Side-chain swaps in a minibinder against Campylobacterota ribonuclease H

An arginine stands out on a mostly helical patch of ribonuclease H from Campylobacterota, offering a binder a positive charge, hydrogen-bond donors and a long flank to pack against. The binder considered here has 72 residues. Every structure is computed, and every statement about binding is inferred from those models without measurement.

Target sequence: MKNLTIYCDGACSGNPGRAGSGLALFYDEAKEPILIYGKYLESGTNNIAELNALLRALQIAYKNLDEYQNITIKTDSKYSLDSITKWAYNWERNGWKKKGGEIKNLELIKKSFNLYRHLKDRVSIEYVKGHAGVDGNELADEMARFAIRDRVVGWSRYNN

Starting design: SRWERVRDEITRVVAAKTSTKAEYRGYKELAEAVVAEILAEFPSVSQMSPRTQKVMAELSSLVVILEILIEQ

A model of the two together, with the target as the first chain:
């Protein structure tokens, strides 16, 4: 029985501002985490960066379903967590509309939700308190900040 | 229904993991076309039966999965 834990985080300098996303992947049996960063945006938001990170975590989880029986994604973004695991169900039933206007970040939320819905019996998404000394979350945060620093648009592995 | 048969076929194709990228693009286009067809058949989502809503939701999930398979 193999476990995979994926920490994901977004960062943004200002809101709106330069944004980037990062992940730390803890494979069972691996001595070191795999660090991934990217999705630099010249003018994004913290919520967009968090959603980009969560979507990438879901994509990686999907690619690992055959080998890893327990896959957990950890995020410090209650917005991303609630959007995908709670609010999107009602939004989908209502034709992706809400009272008083449009759902922000709709296309990113739809894509993430459609993937999550397929994965939810195999993959869990859990809240972790940000900036509280959780090593995996701190690594993902550092990767998000490095994506901004280095302006990395595509997803890349960070080599120590 | 034809919609359900398409959903079932694409589900099997995705699970088998034996198709080429070009074949996956074809299945993605098919899934997208069926979702569009379902949306055109009803004035609103609320007028779809739960069975129809489920098929549309499953096809929408398959579109995203096919995107992953095309890009790897």
């Amino acid at each position: 029985m193999k476990n995979l834990t994926i920490y994901c985080d977004g960062a943004c300098s200002g809101n709106p501002g330069r944004a980037g996303s990062g992940l730390a992947l803890f494979y069972d049996e691996a001595k070191e985490p795999i660090l991934i960063y990217g999705k630099y945006l010249e003018s994004g938001t913290n919520n967009i960066a968090e959603l980009n990170a969560l979507l990438r975590a879901l994509q990686i989880a999907y690619k690992n379903l055959d080998e890893y029986q327990n896959i957990t994604i950890k995020t410090d973004s209650k917005y991303s967590l609630d959007s995908i695991t709670k609010w999107a169900y009602n939004w989908e039933r209502n034709g992706w509309k809400k009272k008083g206007g449009e759902i922000k970040n709709l296309e990113l939320i739809k894509k993430s939700f459609n993937l999550y819905r397929h994965l939810k019996d195999r993959v869990s998404i859990e809240y972790v308190k940000g900036h509280a000394g959780v090593d995996g979350n701190e690594l993902a945060d550092e990767m998000a900040r490095f994506a901004i620093r280095d302006r990395v648009v595509g997803w890349s592995r960070y080599n120590n | 229904s034809r919609w359900e048969r398409v959903r079932d076929e694409i589900t099997r194709v995705v699970a088998a993991k034996t198709s080429t990228k070009a074949e996956y693009r074809g299945y993605k286009e098919l899934a997208e076309a069926v979702v569009a067809e379902i949306l055109a058949e009803f004035p609103s989502v609320s007028q779809m039966s739960p069975r129809t809503q489920k098929v549309m939701a499953e096809l929408s999930s398959l579109v995203v999965i096919l995107e992953i398979l095309i890009e790897q």

The starting design docks mainly through helix 3. Its Ala57 backbone and Ser61 hydrogen-bond to that arginine, target Arg117, and Ser61 also bonds to the backbone of target Asn114. Binder Val64, Ile65 and Ile68 supply nonpolar packing, while Glu67 and Lys17 form salt bridges with target Lys111 and Asp66, respectively. Each mutant is made from, and compared with, the best design so far, called the working design.

The model says A57G with I68V leaves the interface about as strong as before. Gly57 keeps the backbone bond to target Arg117. Val68 still meets target Gln59, Tyr62 and Lys63 but loses Leu115, which binder Val64 picks up, perhaps in compensation. Binder Ser61 loses its bond to Arg117. Neither swap is kept.

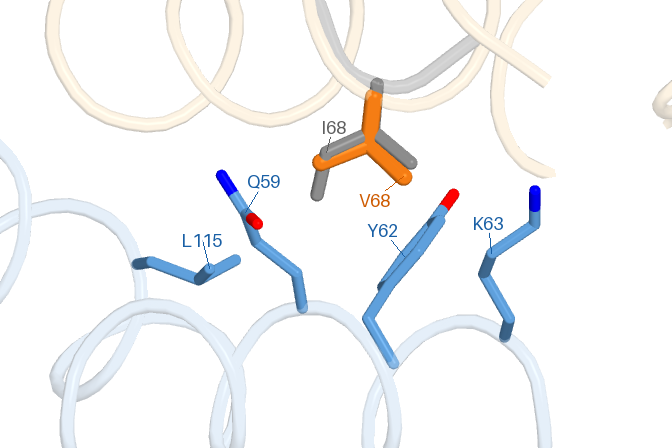
I68V is shown by target Gln59, Tyr62, Lys63 and Leu115, with the old side chain gray, the new one orange and target residues blue. These views use one predicted model apiece and draw its polar contacts as dashes; some don't hold up in repeat predictions, and the text doesn't count them.

The predicted effect of V64A on binding is essentially null. This helix 3 position trades packing against target Lys111 for Leu115, and binder Ser61 again lets go of target Arg117 at no evident cost. Val64 stays.

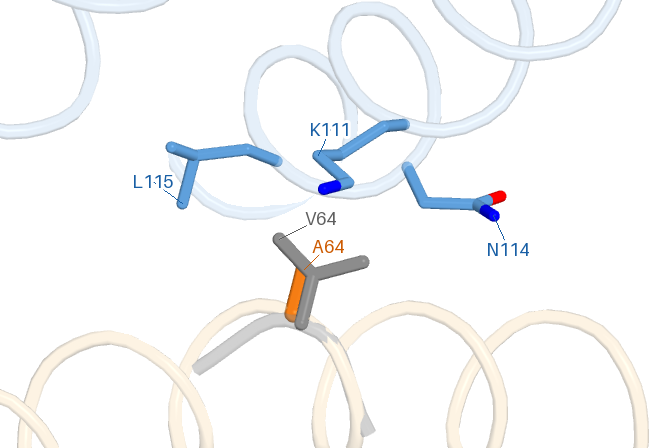
V64A is shown with target Lys111, Asn114 and Leu115.

When S44A is applied, predicted binding strengthens. Neither side chain at this loop position holds a steady target contact, so the benefit may be indirect. Binder Val45 gains packing with target Glu92, and Val64 with target Leu115, although both hydrogen bonds to Arg117 disappear. S44A enters the working design.

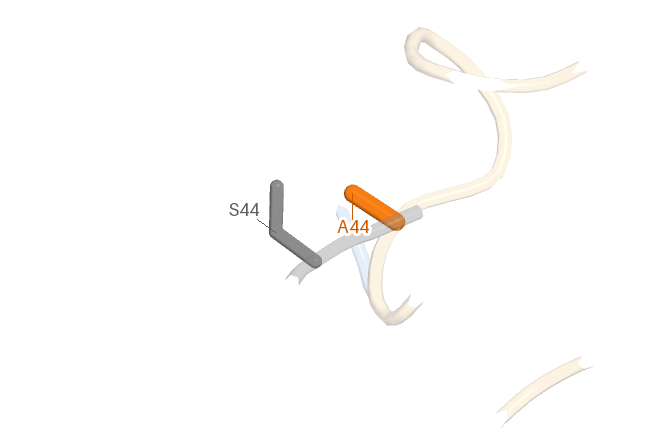
S44A is shown with no target residue near enough to draw.

According to the model, S46R weakens the interface. The loop serine only grazes target Arg93, whereas arginine hydrogen-bonds to target Asn94. Placing a flexible cation near Arg93 may cost more than that bond returns, and Ser46 is retained.

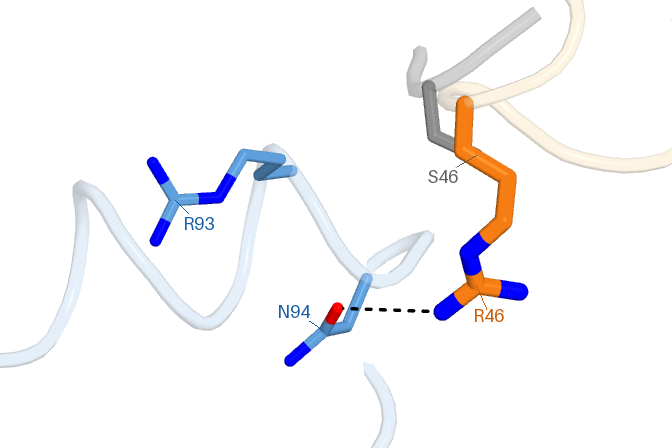
S46R is shown with target Arg93 and Asn94.

The computed effect of L62Y on binding is favorable. Leu62, on binder helix 3, has no steady target contact, and the tyrosine merely brushes target His118. So light a touch does not explain the gain. The swap is carried forward.

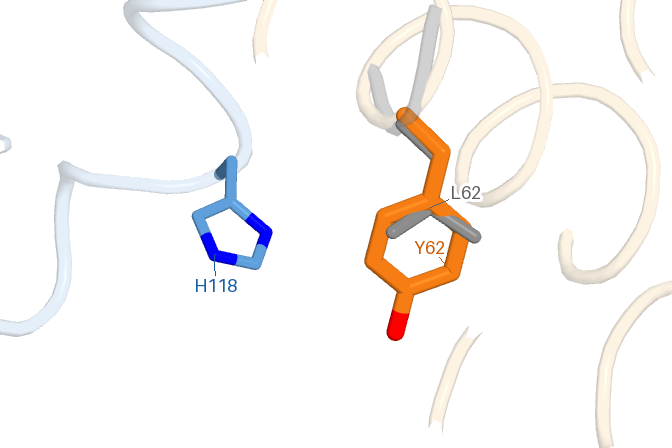
L62Y is shown with target His118.

With G26E, binding is expected to persist unchanged. Neither glycine nor glutamate engages the target from this helix 2 position, which fits the outcome. The working design keeps Gly26.

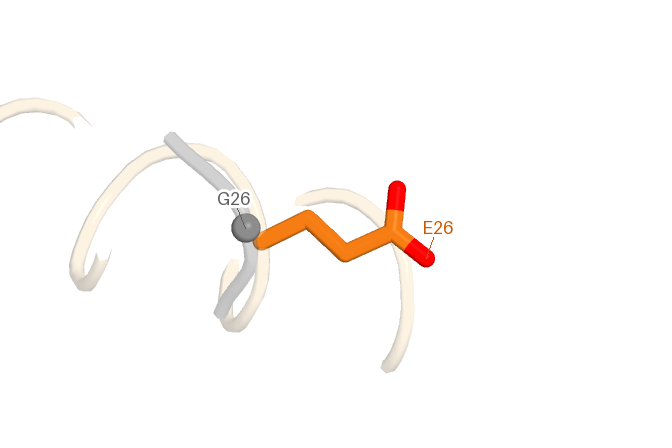
G26E is shown with no target residue in drawing range.

The model says S61R with I68T greatly weakens the interface. Ser61 bonds to the target Asn114 backbone and rests against His118; arginine instead lies along target Asn114 and Arg117, bringing two positive charges together. Thr68 loses target Leu115 and puts a hydroxyl into a packing site. Binder Leu69 gains target Tyr62, but Val45 and Ala57 lose their packing with target Glu92 and Arg117. Either swap could be responsible, and both are dropped.

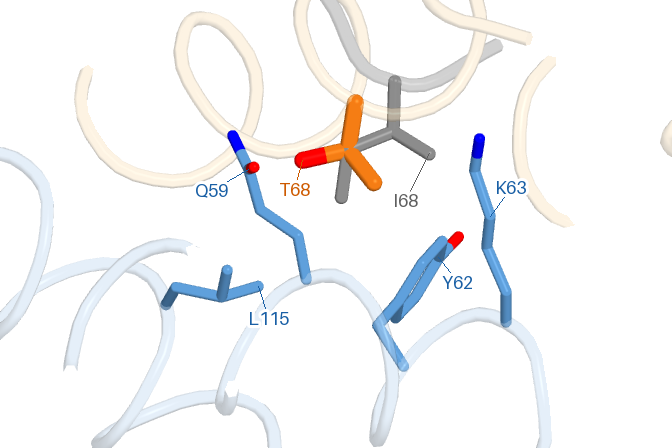
I68T is shown with target Gln59, Tyr62, Lys63 and Leu115.

K17M has an unfavorable predicted effect on binding. In the working design this loop lysine only skims target Tyr62 and Asp66, and methionine keeps just the touch on Tyr62. Losing a loose attraction to the aspartate is a plausible cause. Lys17 stays.

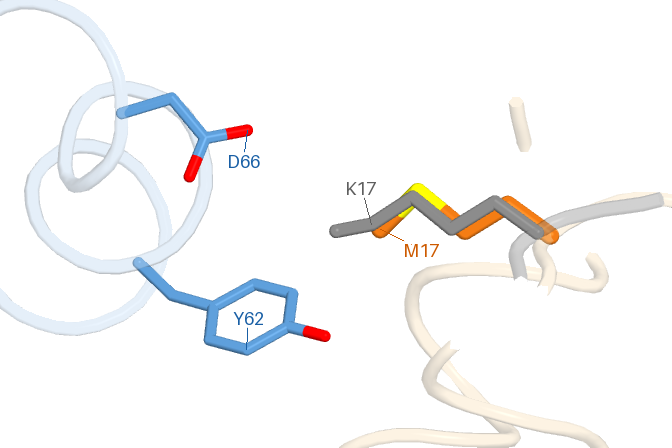
K17M is shown with target Tyr62 and Asp66.

When I68M is applied, modelled binding holds about level. Methionine covers target Gln59, Tyr62, Lys63 and Leu115 as isoleucine does, though binder Val64 slips off Leu115. The patch appears to accept several nonpolar shapes. Ile68 remains.

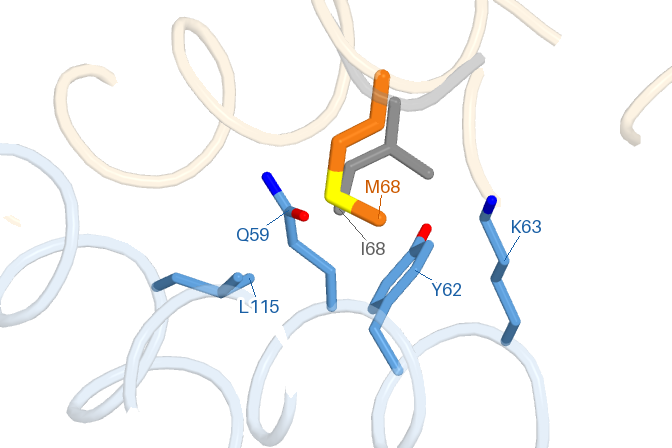
I68M is shown with target Gln59, Tyr62, Lys63 and Leu115.

In the model, S60V with S61T sharply weakens binding. The original serines sit on helix 3 by target Asn114, with Ser61 bonded to its backbone. The mutant cannot be placed reliably, so its contacts are unknown. Beta-branched side chains may crowd this close approach or strain the helix, and the pair is discarded.

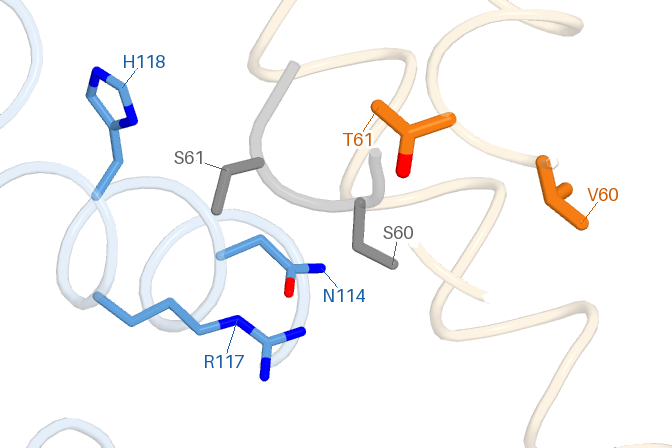
S60V and S61T are laid onto the working design's pose by target Asn114, Arg117 and His118.

The predicted effect of V14F with S60L is strongly unfavorable. Val14, on helix 1, lightly touches target Tyr62, as Ser60 does target Asn114 and Arg117. Both swaps add bulk, but with no dependable docking geometry, crowding remains a guess. Neither is kept.

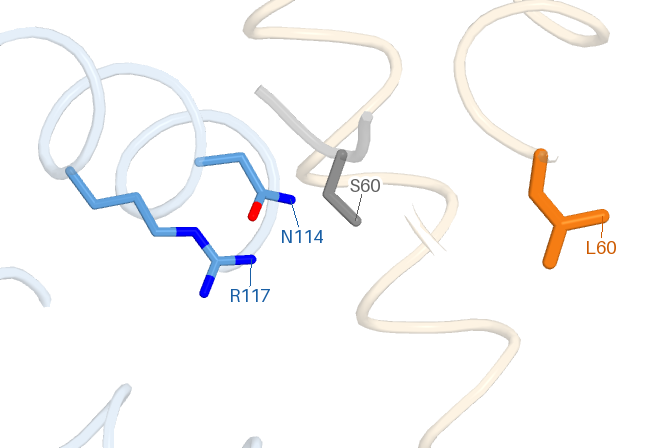
S60L is laid onto the working design's pose by target Asn114 and Arg117.

With V45H and V64Q, predicted binding stays much the same. His45 packs against target Glu92 and Arg93, and Gln64 against target Lys111 and Leu115, just as the valines do. Binder Ser60 gains packing with target Asn114, while binder Glu67 loses its salt bridge. Both valines remain.

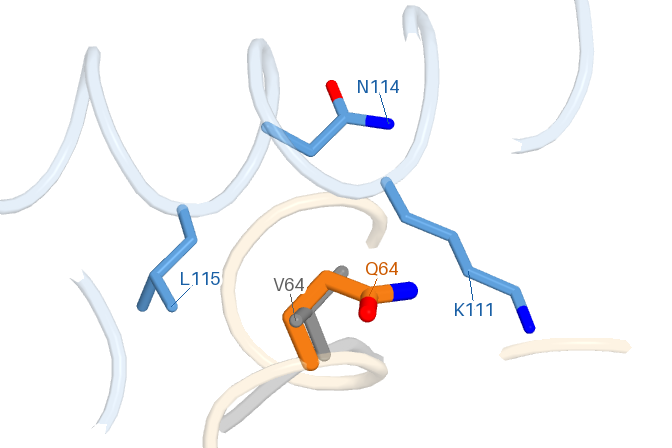
V64Q is shown with target Lys111, Asn114 and Leu115.

The model says M56Y with A57Q strengthens the interface. On helix 3, Tyr56 lies against target Glu92, which methionine hardly reaches. Gln57 keeps alanine's packing with target Arg117, restores the backbone bond to it and hydrogen-bonds to Glu92. Binder Ser46 also gains hydrogen bonds to the target Arg93 backbone. A neutral amide plausibly suits a spot between opposite charges, although the two contributions are not separated here. Both swaps join the working design.

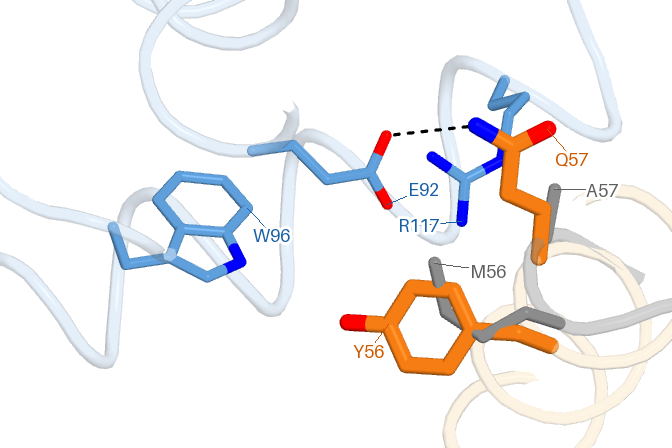
M56Y and A57Q are shown with target Glu92, Trp96 and Arg117.

The computed effect of E67Y on binding is strongly unfavorable. Glu67 pairs with target Lys111 from helix 3, and the tyrosine mutant finds no trustworthy placement. Because the V45H and V64Q mutant loses that bridge without harm, the ring's bulk or the missing charge may matter beyond the bridge itself. Glu67 stays.

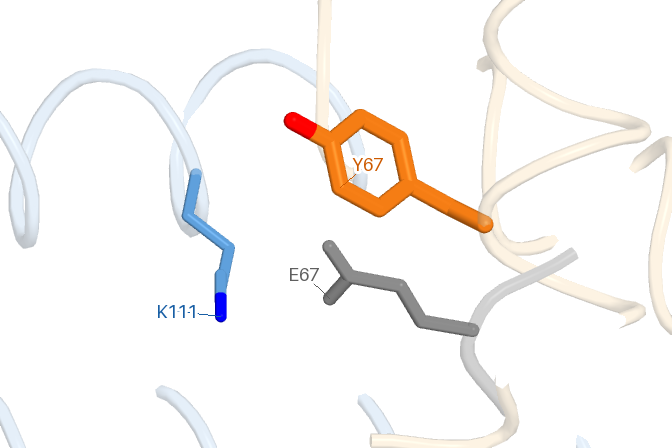
E67Y is laid onto the working design's pose by target Lys111.

When Q57Y and E67D are applied, binding is expected to weaken. Tyr57 packs against target Glu92 and Arg117 without glutamine's hydrogen bonds, and Asp67 seems too short to reach target Lys111. Binder Tyr56 gains a bond to Glu92, while Val45 loses target Arg93. Either swap may carry the cost, and neither is adopted.

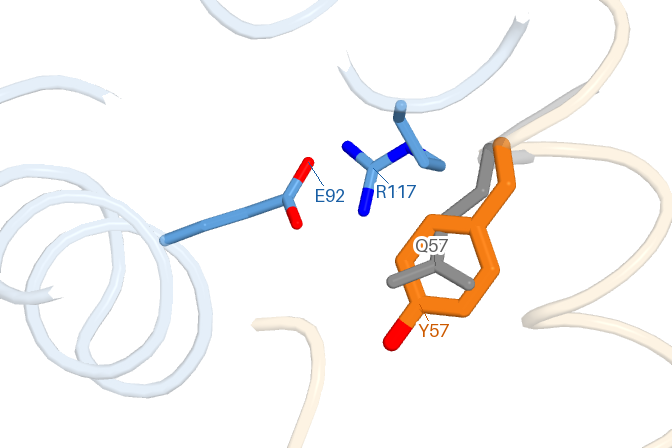
Q57Y is shown with target Glu92 and Arg117.

According to the model, V45K with Q57Y severely weakens the interface. Lys45 preserves packing with target Glu92 and Arg93 but brings its charge near target Arg117. Tyr57 again forfeits glutamine's hydrogen bonds. Repulsion and lost bonds together probably outweigh the packing that binder Ser61 gains with target His118. The working design stands.

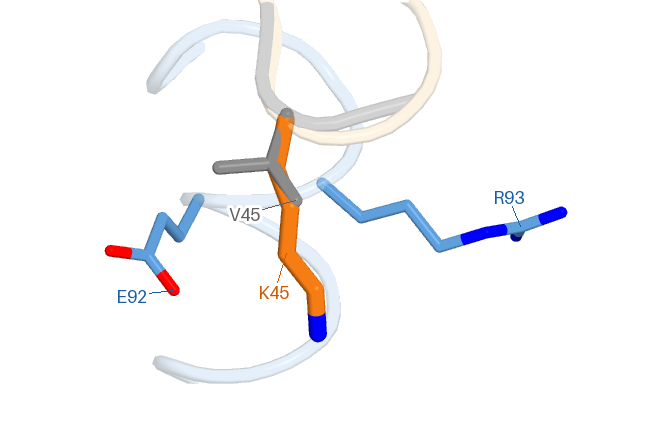
V45K is shown with target Glu92 and Arg93.

The predicted effect of Q57D with S60L is unfavorable. Asp57 trades glutamine's hydrogen bonds for a salt bridge with target Arg117, but sits close to the target's negative Glu92. Leu60 packs against target Asn114, and binder Ser46 loses its hold on target Arg93. Repulsion or added bulk could be shifting the loop, and both swaps are set aside.

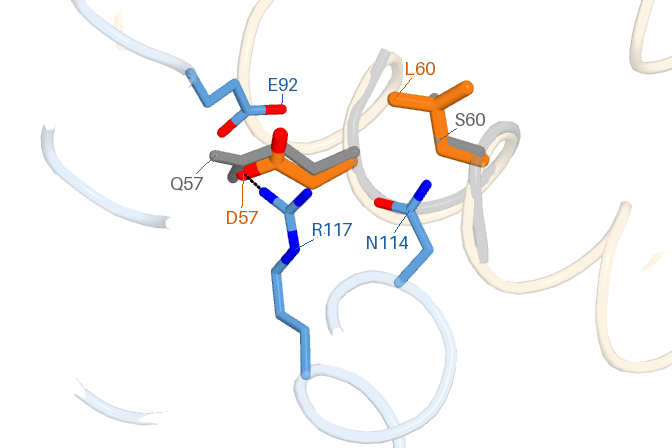
Q57D and S60L are shown with target Glu92, Asn114 and Arg117.

With Y56I and V64I, predicted binding falls steeply. Ile64 keeps valine's contacts with target Lys111 and Leu115, whereas Ile56 loses target Glu92. Binder Gln57 also loses its bond to Glu92, and Ser46 loosens from target Arg93. This points to position 56, though neither swap is tested alone. Both are dropped.

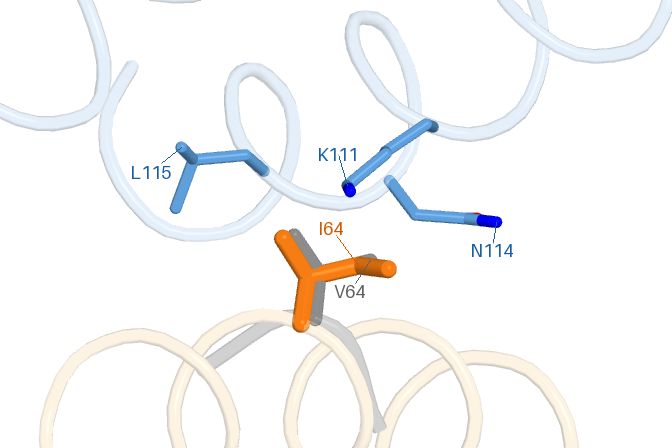
V64I is shown with target Lys111, Asn114 and Leu115.

The model says Y56F leaves the interface intact. Phenylalanine rests against target Glu92 as tyrosine does, suggesting that the ring matters more than its hydroxyl. Tyr56 is retained.

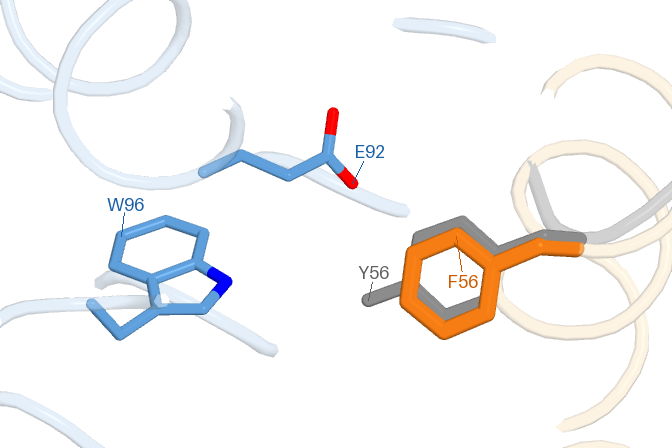
Y56F is shown with target Glu92 and Trp96.

The best design overall carries S44A, M56Y, A57Q and L62Y. Its predicted binding is far better than that of the starting design, and its interface, in which Ala44 now packs against target Asn94, is modelled with confidence.

Final design: SRWERVRDEITRVVAAKTSTKAEYRGYKELAEAVVAEILAEFPAVSQMSPRTQKVYQELSSYVVILEILIEQ

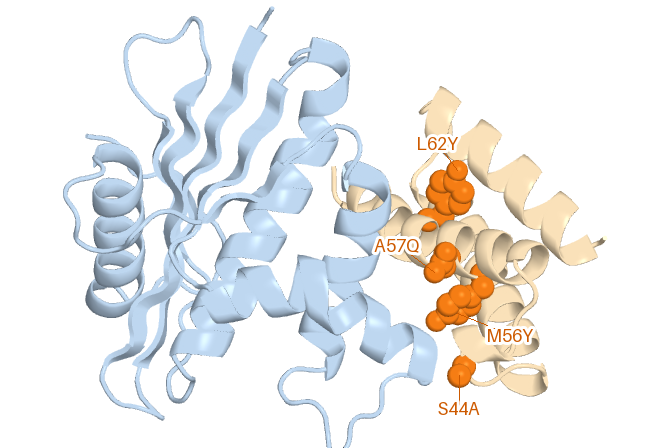
The final complex is shown with the target pale blue, the binder pale orange and side chains that differ from the start as orange spheres.

Against this target, the predictions favor a binder helix with nonpolar side chains at 65 and 68, covering target Tyr62, Leu115 and His118, and a glutamate at 67 facing target Lys111. They also favor an aromatic ring at 56 against target Glu92, a neutral glutamine at 57 linking Glu92 and Arg117, and small serines at 60 and 61 beside target Asn114. In the binder's loops, alanine is preferred at 44, serine at 46 and lysine at 17, while tyrosine at binder position 62 helps for unclear reasons. Binder positions 45, 64 and 68 accept some variety. The predictions disfavor arginine at 46 and tyrosine at 67 and, on the evidence of paired swaps only, lysine at 45, isoleucine at 56, tyrosine or aspartate at 57, larger residues at 60 or 61, and threonine at 68.